# Editing a minibinder against the FAD-binding domain of UDP-N-acetylenolpyruvoylglucosamine reductase

The target is the FAD-binding PCMH-type domain of UDP-N-acetylenolpyruvoylglucosamine reductase from Clostridium perfringens, an enzyme that helps build cell wall precursors.

Target sequence: RVGGPADILVTPVNEEQVVNTLKLCREYNVPYFILGNGSNILVKDGGISGVVIKFNKLNKITTEGNCVTAQSGALLKDVSKAALENNLRGFEFACGIPGSIGGAVFMNAGAYDGEMAHVIKSARVIDENCNIKNLTKEELELGYRSSIVMKKGYVVIEATVELESG

The site spans a helix, running from target Glu16 to Tyr28, and the neighbouring strands and loops. The binder has 69 residues and begins without a reliably predicted placement.

Starting binder: QVRIEVKGRLYEPNSKLLYLVIEADEPIERFRVYLGDKSYPIVVNNPSKIFLVILDADDPGEKVSAEAV

The predicted pose of the binder on its target:
């Protein structure tokens, strides 16, 4: 069995570091794993072998008009709080969901009263060729615990939700 | 004797980070990376044949080598 604690932990503070890490890992076949809420990496018998990319420092949240834009590592509770503080409604379902907005886009996270598909406007992702793309709601192909991100192995770096005044 | 080589490098000038891909012909747990006059011992918990090493570097052209320990 090959396994153990993560041998290399990368905590990007900007998109360039995410892209550079992915480029090298993919080009040279270095195993990598992205940690976020919803990734649910089950570590048995001593951890993960390879590069672990943790997005907890890529967490800025901004609000403009009815849109809230958050970097992938921003926690859903913090994004929900920012929405409420700006009198925007529609993201309340997410306040009790653990994890980050990037993980939520990855699997179309939801609860009884909502899911990411209901509010997502767009997401910026790194595609399989390490190019940054902006995917519309329709291009994200969000379904029951699925997305184009999951299907194609894209990496979410930023997401924008469009909410309602009130 | 284990052969180790630098298979790839990428320099990020804004943060002055040098990304290195190191490959060995056998699984290893420890090796040393040289960056100019500086050296960095690398020890991992699980033997591997390929590594990503990220170092602070002021000079993108700095000479890099690696050797088994």
């Amino acid at each position: 069995r090959v396994g153990g604690p993560a041998d290399i932990l990368v905590t990007p503070v900007n998109e360039e570091q995410v892209v550079n890490t992915l480029k090298l890992c993919r080009e040279y076949n270095v195993p990598y794993f992205i940690l976020g809420n919803g990734s649910n990496i089950l570590v048995k018998d001593g951890g993960i072998s390879g590069v672990v990319i943790k997005f907890n420092k890529l967490n800025k949240i901004t609000t403009e008009g009815n849109c809230v834009t958050a970097q992938s590592g921003a926690l859903l509770k913090d994004v929900s709080k920012a929405a409420l503080e700006n009198n925007l409604r529609g993201f309340e379902f997410a306040c009790g969901i653990p994890g980050s907005i990037g993980g939520a886009v990855f699997m179309n996270a939801g609860a009884y009263d909502g899911e990411m598909a209901h509010v997502i406007k767009s997401a910026r992702v790194i595609d399989e060729n390490c190019n940054i793309k902006n995917l519309t709601k329709e291009e994200l192909e969000l379904g029951y615990r699925s997305s184009i991100v999951m299907k194609k192995g894209y990496v979410v770096i930023e997401a924008t939700v469009e909410l309602e005044s009130g | 004797q284990v052969r180790i080589e630098v298979k790839g490098r990428l320099y990020e000038p804004n943060s002055k980070l040098l990304y290195l891909v190191i490959e060995a012909d056998e699984p290893i747990e420890r090796f040393r990376v040289y960056l100019g006059d500086k050296s960095y011992p690398i020890v991992v918990n699980n033997p591997s044949k390929i590594f990503l090493v990220i170092l602070d570097a002021d000079d993108p052209g700095e000479k890099v080598s690696a050797e088994a320990v």

All structures and effects here come from computation, and none is measured experimentally. Each trial is compared with the parent sequence, meaning the best design so far.

## Gly8Lys + Glu12Leu

What does Gly8Lys + Glu12Leu do in the binder's first strand?

Result: The modelled interface improves, and both edits are carried forward. The binder now has a defined pose, with Lys8 against target Leu24 and Tyr28, and Leu12 against target Glu16 and Gln17. Lysine offers a hydrocarbon stem that glycine lacks, while leucine removes a negative charge near Glu16. Either could be responsible.

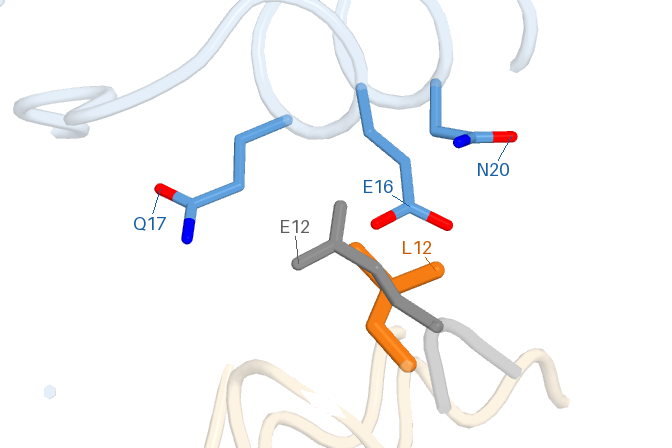
Glu12Leu beside target Glu16, Gln17 and Asn20, with the old side chain gray, the new one orange and target residues blue. The close-ups each come from a single predicted structure, whose polar contacts are dashed; the description keeps to bonds found in a majority of the models.

## Leu12Val + Leu52Ile

How does Leu12Val + Leu52Ile, which alters two strand leucines, fare?

Result: The modelled interface deteriorates sharply, leaving no dependable pose. In the parent sequence, Leu12 meets target Glu16 and Gln17, and Leu52 meets target Val51. Both replacements are hydrophobic but branch closer to the backbone, so shape may matter.

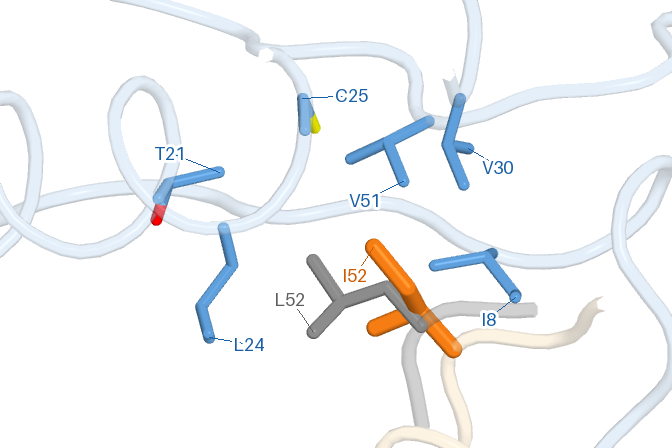
Leu52Ile with target Ile8, Thr21, Leu24, Cys25, Val30 and Val51.

## Leu12Val + Val21Thr

What follows from Leu12Val + Val21Thr?

Result: A large deterioration follows, and the model cannot place the binder with confidence. Binder Val21, in the second strand, normally rests on target Leu24 and Tyr28, where threonine's hydroxyl may be unwelcome. Shortening Leu12 could also be the cause.

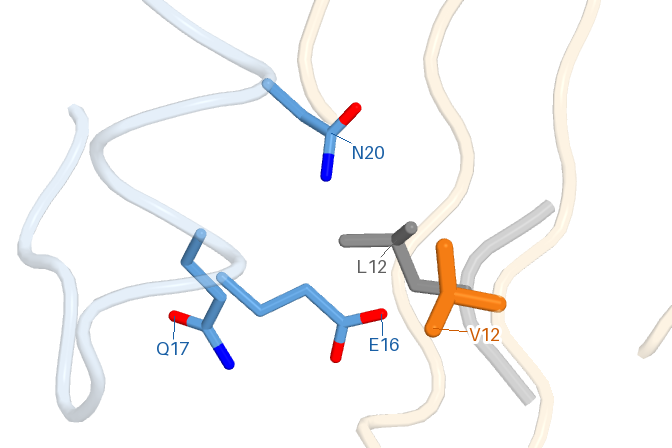
Leu12Val, overlaid on the parent pose, near target Glu16, Gln17 and Asn20.

## Asn46Gln + Ile50Ser

What is the effect of Asn46Gln + Ile50Ser, in a loop and the fifth strand?

Result: The modelled interface deteriorates greatly, and its geometry becomes uncertain. The parent sequence sets Asn46 against target Ser49 and Ile50 against target Val30. Small, polar serine would cover a valine poorly, though the longer glutamine may contribute.

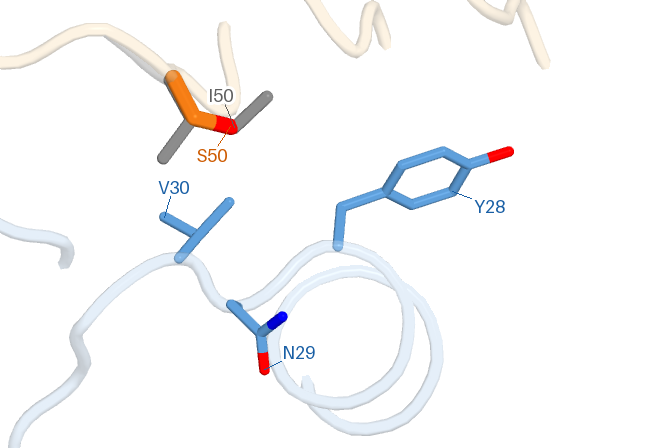
Ile50Ser, overlaid on the parent pose, near target Tyr28, Asn29 and Val30.

## Leu12Glu + Val44Thr

Where does Leu12Glu + Val44Thr take the design?

Result: It deteriorates markedly and loses its defined pose. Restoring Glu12 puts an acid back near target Glu16, which suggests repulsion. Binder Val44, in a loop, only grazes target Pro5, but its edit cannot be ruled out.

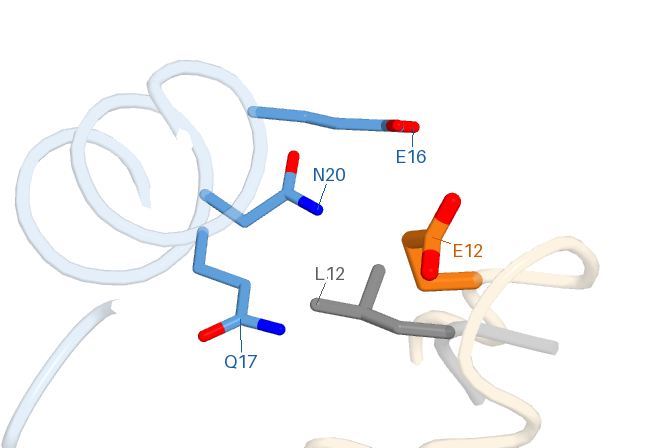
Leu12Glu beside target Glu16, Gln17 and Asn20.

## Lys7Met + Leu52Val

What happens with Lys7Met + Leu52Val?

Result: Here the modelled interface deteriorates severely, with no reliable placement. Binder Lys7, in the first strand, lies along target Tyr28, and Leu52 reaches target Val51. Methionine keeps a long chain but drops the charge, while valine shortens the reach. Their effects cannot be separated.

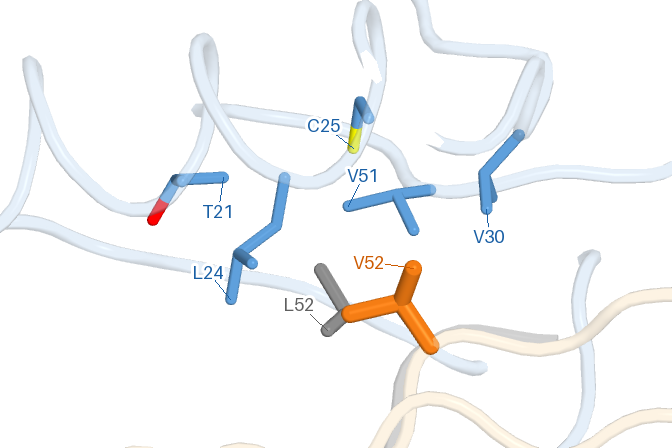
Leu52Val, overlaid on the parent pose, near target Thr21, Leu24, Cys25, Val30 and Val51.

## Leu10Arg

What does Leu10Arg do on its own?

Result: This single edit makes the modelled interface deteriorate steeply, and the pose is lost. Binder Leu10, in the first strand, sits against target Asn20 and Leu24. A long, charged arginine probably suits this partly nonpolar stretch of helix less well than compact leucine.

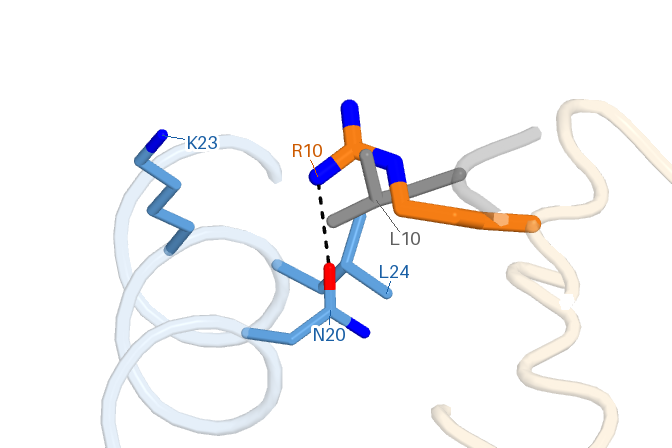
Leu10Arg beside target Asn20, Lys23 and Leu24.

## Ser15Asp

How does the loop edit Ser15Asp play out?

Result: The modelled interface improves, and Asp15 joins the parent sequence. Binder Ser15 hydrogen-bonds to target Gln17. Aspartate keeps that bond, nestles against Gln17 and also bonds to target Asn14. Its carboxylate is a good acceptor for amide groups, which apparently outweighs the like charge of nearby target Glu16.

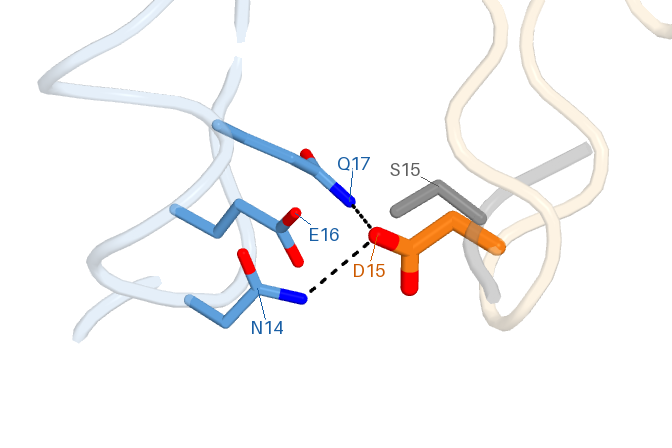
Ser15Asp with target Asn14, Glu16 and Gln17.

## Leu10His + Asp15Ala

What comes of Leu10His + Asp15Ala?

Result: The modelled interface deteriorates heavily, and no trustworthy pose remains. Alanine cannot make Asp15's side-chain hydrogen bonds to target Asn14 and Gln17, and histidine brings a polar ring toward target Asn20 and Leu24. Both are plausible causes.

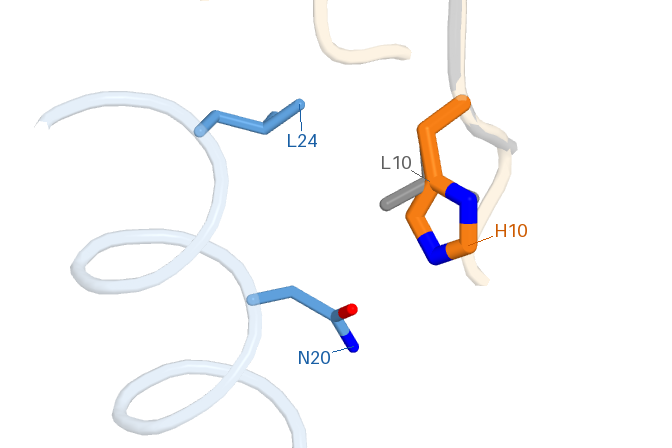
Leu10His, overlaid on the parent pose, near target Asn20 and Leu24.

## Val43Thr + Ile54Val

What does Val43Thr + Ile54Val do in the fourth and fifth strands?

Result: It brings a large improvement, and both edits stay. Binder Val43 has no consistent partner, whereas Thr43 brushes target Asp7. Binder Ile54 presses on target Val10, while Val54 lightly touches target Arg1, Val2 and Val10. Binder Val44 and Phe51 also gain contact with target Ile8. The smaller valine may let this face settle closer, although neither edit is tested alone.

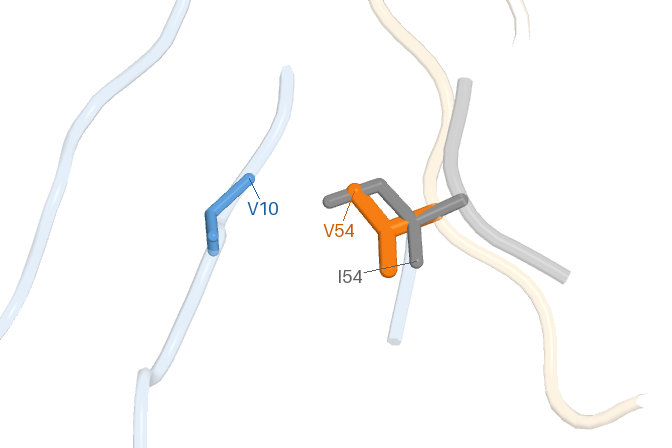
Ile54Val beside target Val10.

## Glu29Lys + Val54Ile

How does the design respond to Glu29Lys + Val54Ile?

Result: The modelled interface deteriorates. Binder position 29, in a loop, makes no lasting contact with either side chain. Ile54 again presses on target Val10, and binder Val44 and Phe51 lose target Ile8. This reversal, with Thr43 still present, supports a preference for valine at 54, though the charge swap may also count.

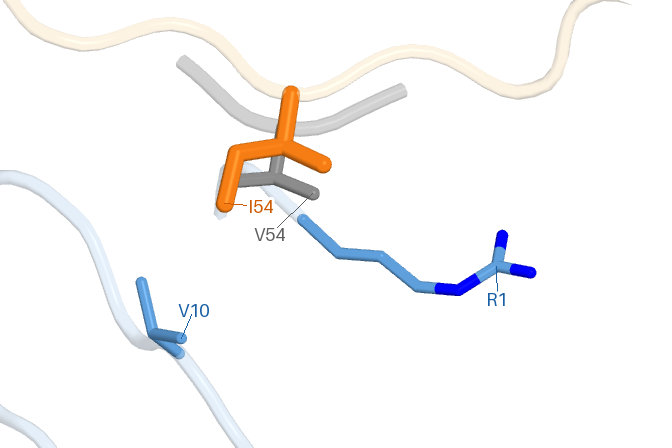
Val54Ile with target Arg1 and Val10.

## Val53Pro

What does Val53Pro do in the fifth strand?

Result: The modelled interface deteriorates drastically, and the binder's position becomes uncertain. Binder Val53 normally contacts target Val2. Proline lacks a backbone NH and restricts backbone angles, so it probably distorts a strand that carries much of the interface.

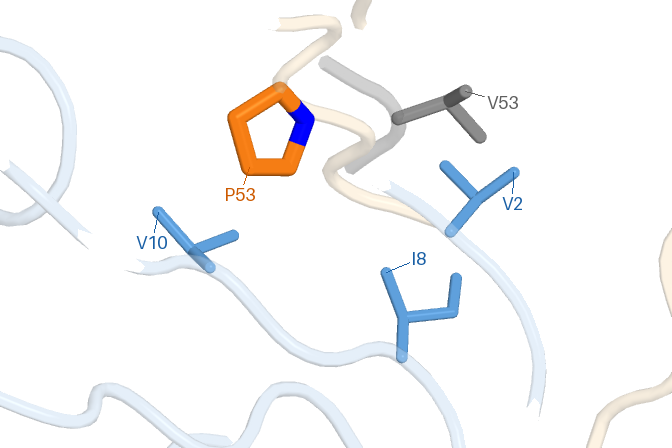
Val53Pro, overlaid on the parent pose, near target Val2, Ile8 and Val10.

## Lys8Arg + Val21Phe

What is the outcome of Lys8Arg + Val21Phe?

Result: The deterioration is large, with no convincing pose. Binder Lys8 and Val21 both lie against target Leu24 and Tyr28. Enlarging the two together may overcrowd that shared surface.

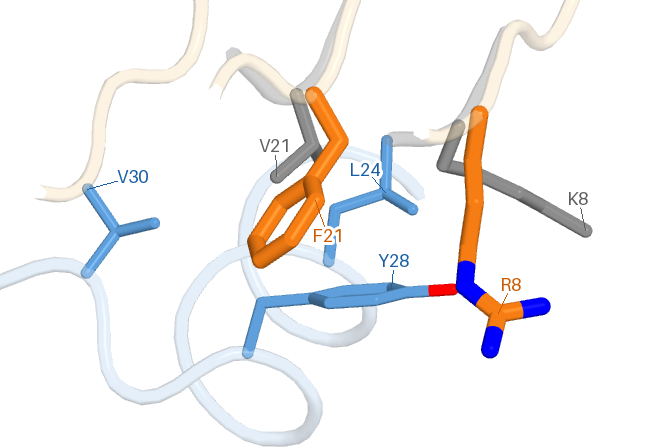
Lys8Arg + Val21Phe, overlaid on the parent pose, near target Leu24, Tyr28 and Val30.

## Val44Ile + Phe51Leu

How does Val44Ile + Phe51Leu compare with the parent sequence?

Result: The modelled interface deteriorates, though the binder still has a pose. Binder Val44 contacts target Asp7 and Ile8, while Ile44 keeps only Ile8. Leu51 still meets Ile8, perhaps covering it less fully than the aromatic ring does. Either difference could explain the decline.

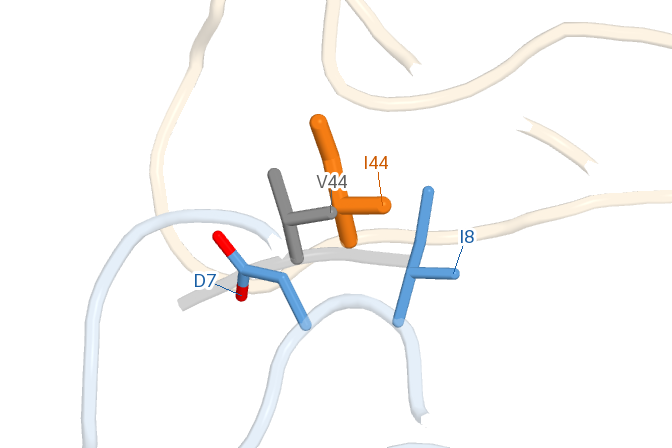
Val44Ile beside target Asp7 and Ile8.

## Phe51Leu + Val53Pro

What happens when the edits are Phe51Leu + Val53Pro?

Result: Far-reaching deterioration leaves the placement unresolved. The parent's Phe51 and Val53 contact target Ile8 and Val2, respectively. Val53Pro has a similar effect alone, so this trial says little about Leu51.

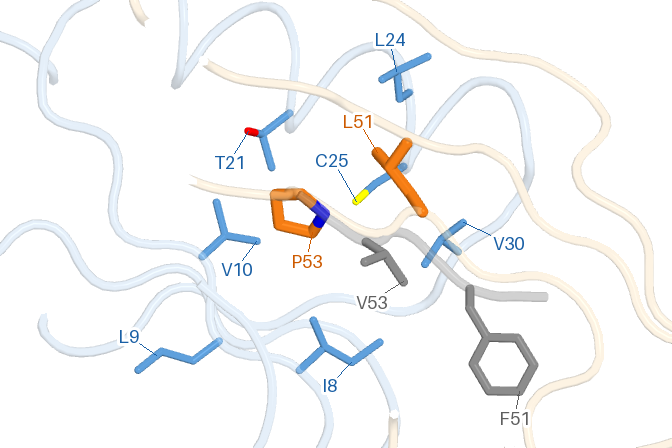
Phe51Leu + Val53Pro, overlaid on the parent pose, near target Ile8, Leu9, Val10, Thr21, Leu24, Cys25 and Val30.

## Lys8His + Leu52Arg

What does Lys8His + Leu52Arg do?

Result: The modelled interface deteriorates strongly, and the pose is no longer credible. Binder Leu52 now sits against target Leu24 and Val51, a nonpolar setting likely to disfavor arginine. Histidine also lacks the flexible stem that Lys8 lays on target Leu24 and Tyr28, so both edits may contribute.

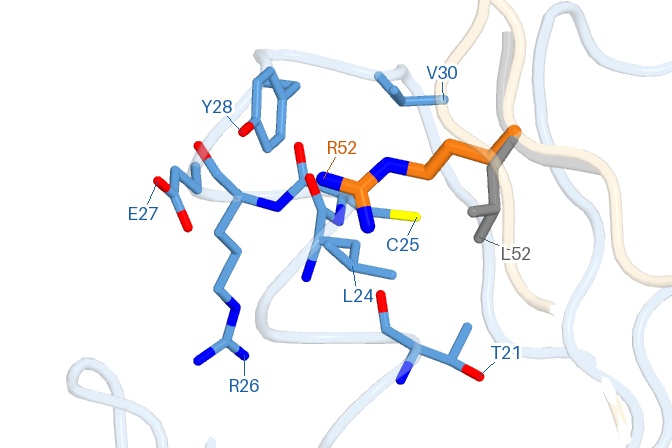
Leu52Arg, overlaid on the parent pose, near target Thr21, Leu24, Cys25, Arg26, Glu27, Tyr28 and Val30.

## The resulting design

The best design carries Gly8Lys + Glu12Leu + Ser15Asp + Val43Thr + Ile54Val. Its modelled interface is confidently placed and greatly improved over the start.

Final binder: QVRIEVKKRLYLPNDKLLYLVIEADEPIERFRVYLGDKSYPITVNNPSKIFLVVLDADDPGEKVSAEAV

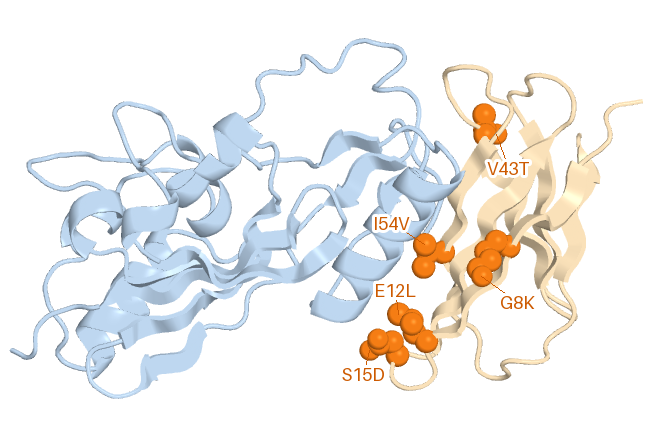
The final complex, with the target pale blue, the binder pale orange and side chains that differ from the start as orange spheres.

## What this target wants from a binder

Along the target helix, the predictions favor hydrocarbon packing from the binder's first two strands. Lys7, Lys8, Tyr19 and Val21 cover the patch around target Leu24 and Tyr28, Leu10 meets Asn20, and Leu12 and Leu17 meet Gln17. At binder position 15, they favor an aspartate that hydrogen-bonds to target Asn14 and Gln17.

Beside the helix, they favor an intact, hydrophobic fifth strand: binder Ile50 on target Val30, Phe51 on Ile8, Leu52 on Leu24 and Val51, and Val53 and Leu55 on Val2. Binder Ile42 and Val44 add cover for target Ile8, and the backbone of Asn45 bonds to target Asp7. A small valine at 54, introduced with Thr43, appears to help this face fit.

The clearest things to avoid are arginine at binder position 10 and proline at 53. Paired edits also argue, less firmly, against valine or glutamate at 12, polar or bulky residues at 21, serine at 50, and replacing Lys8 or Leu52, even with similar residues.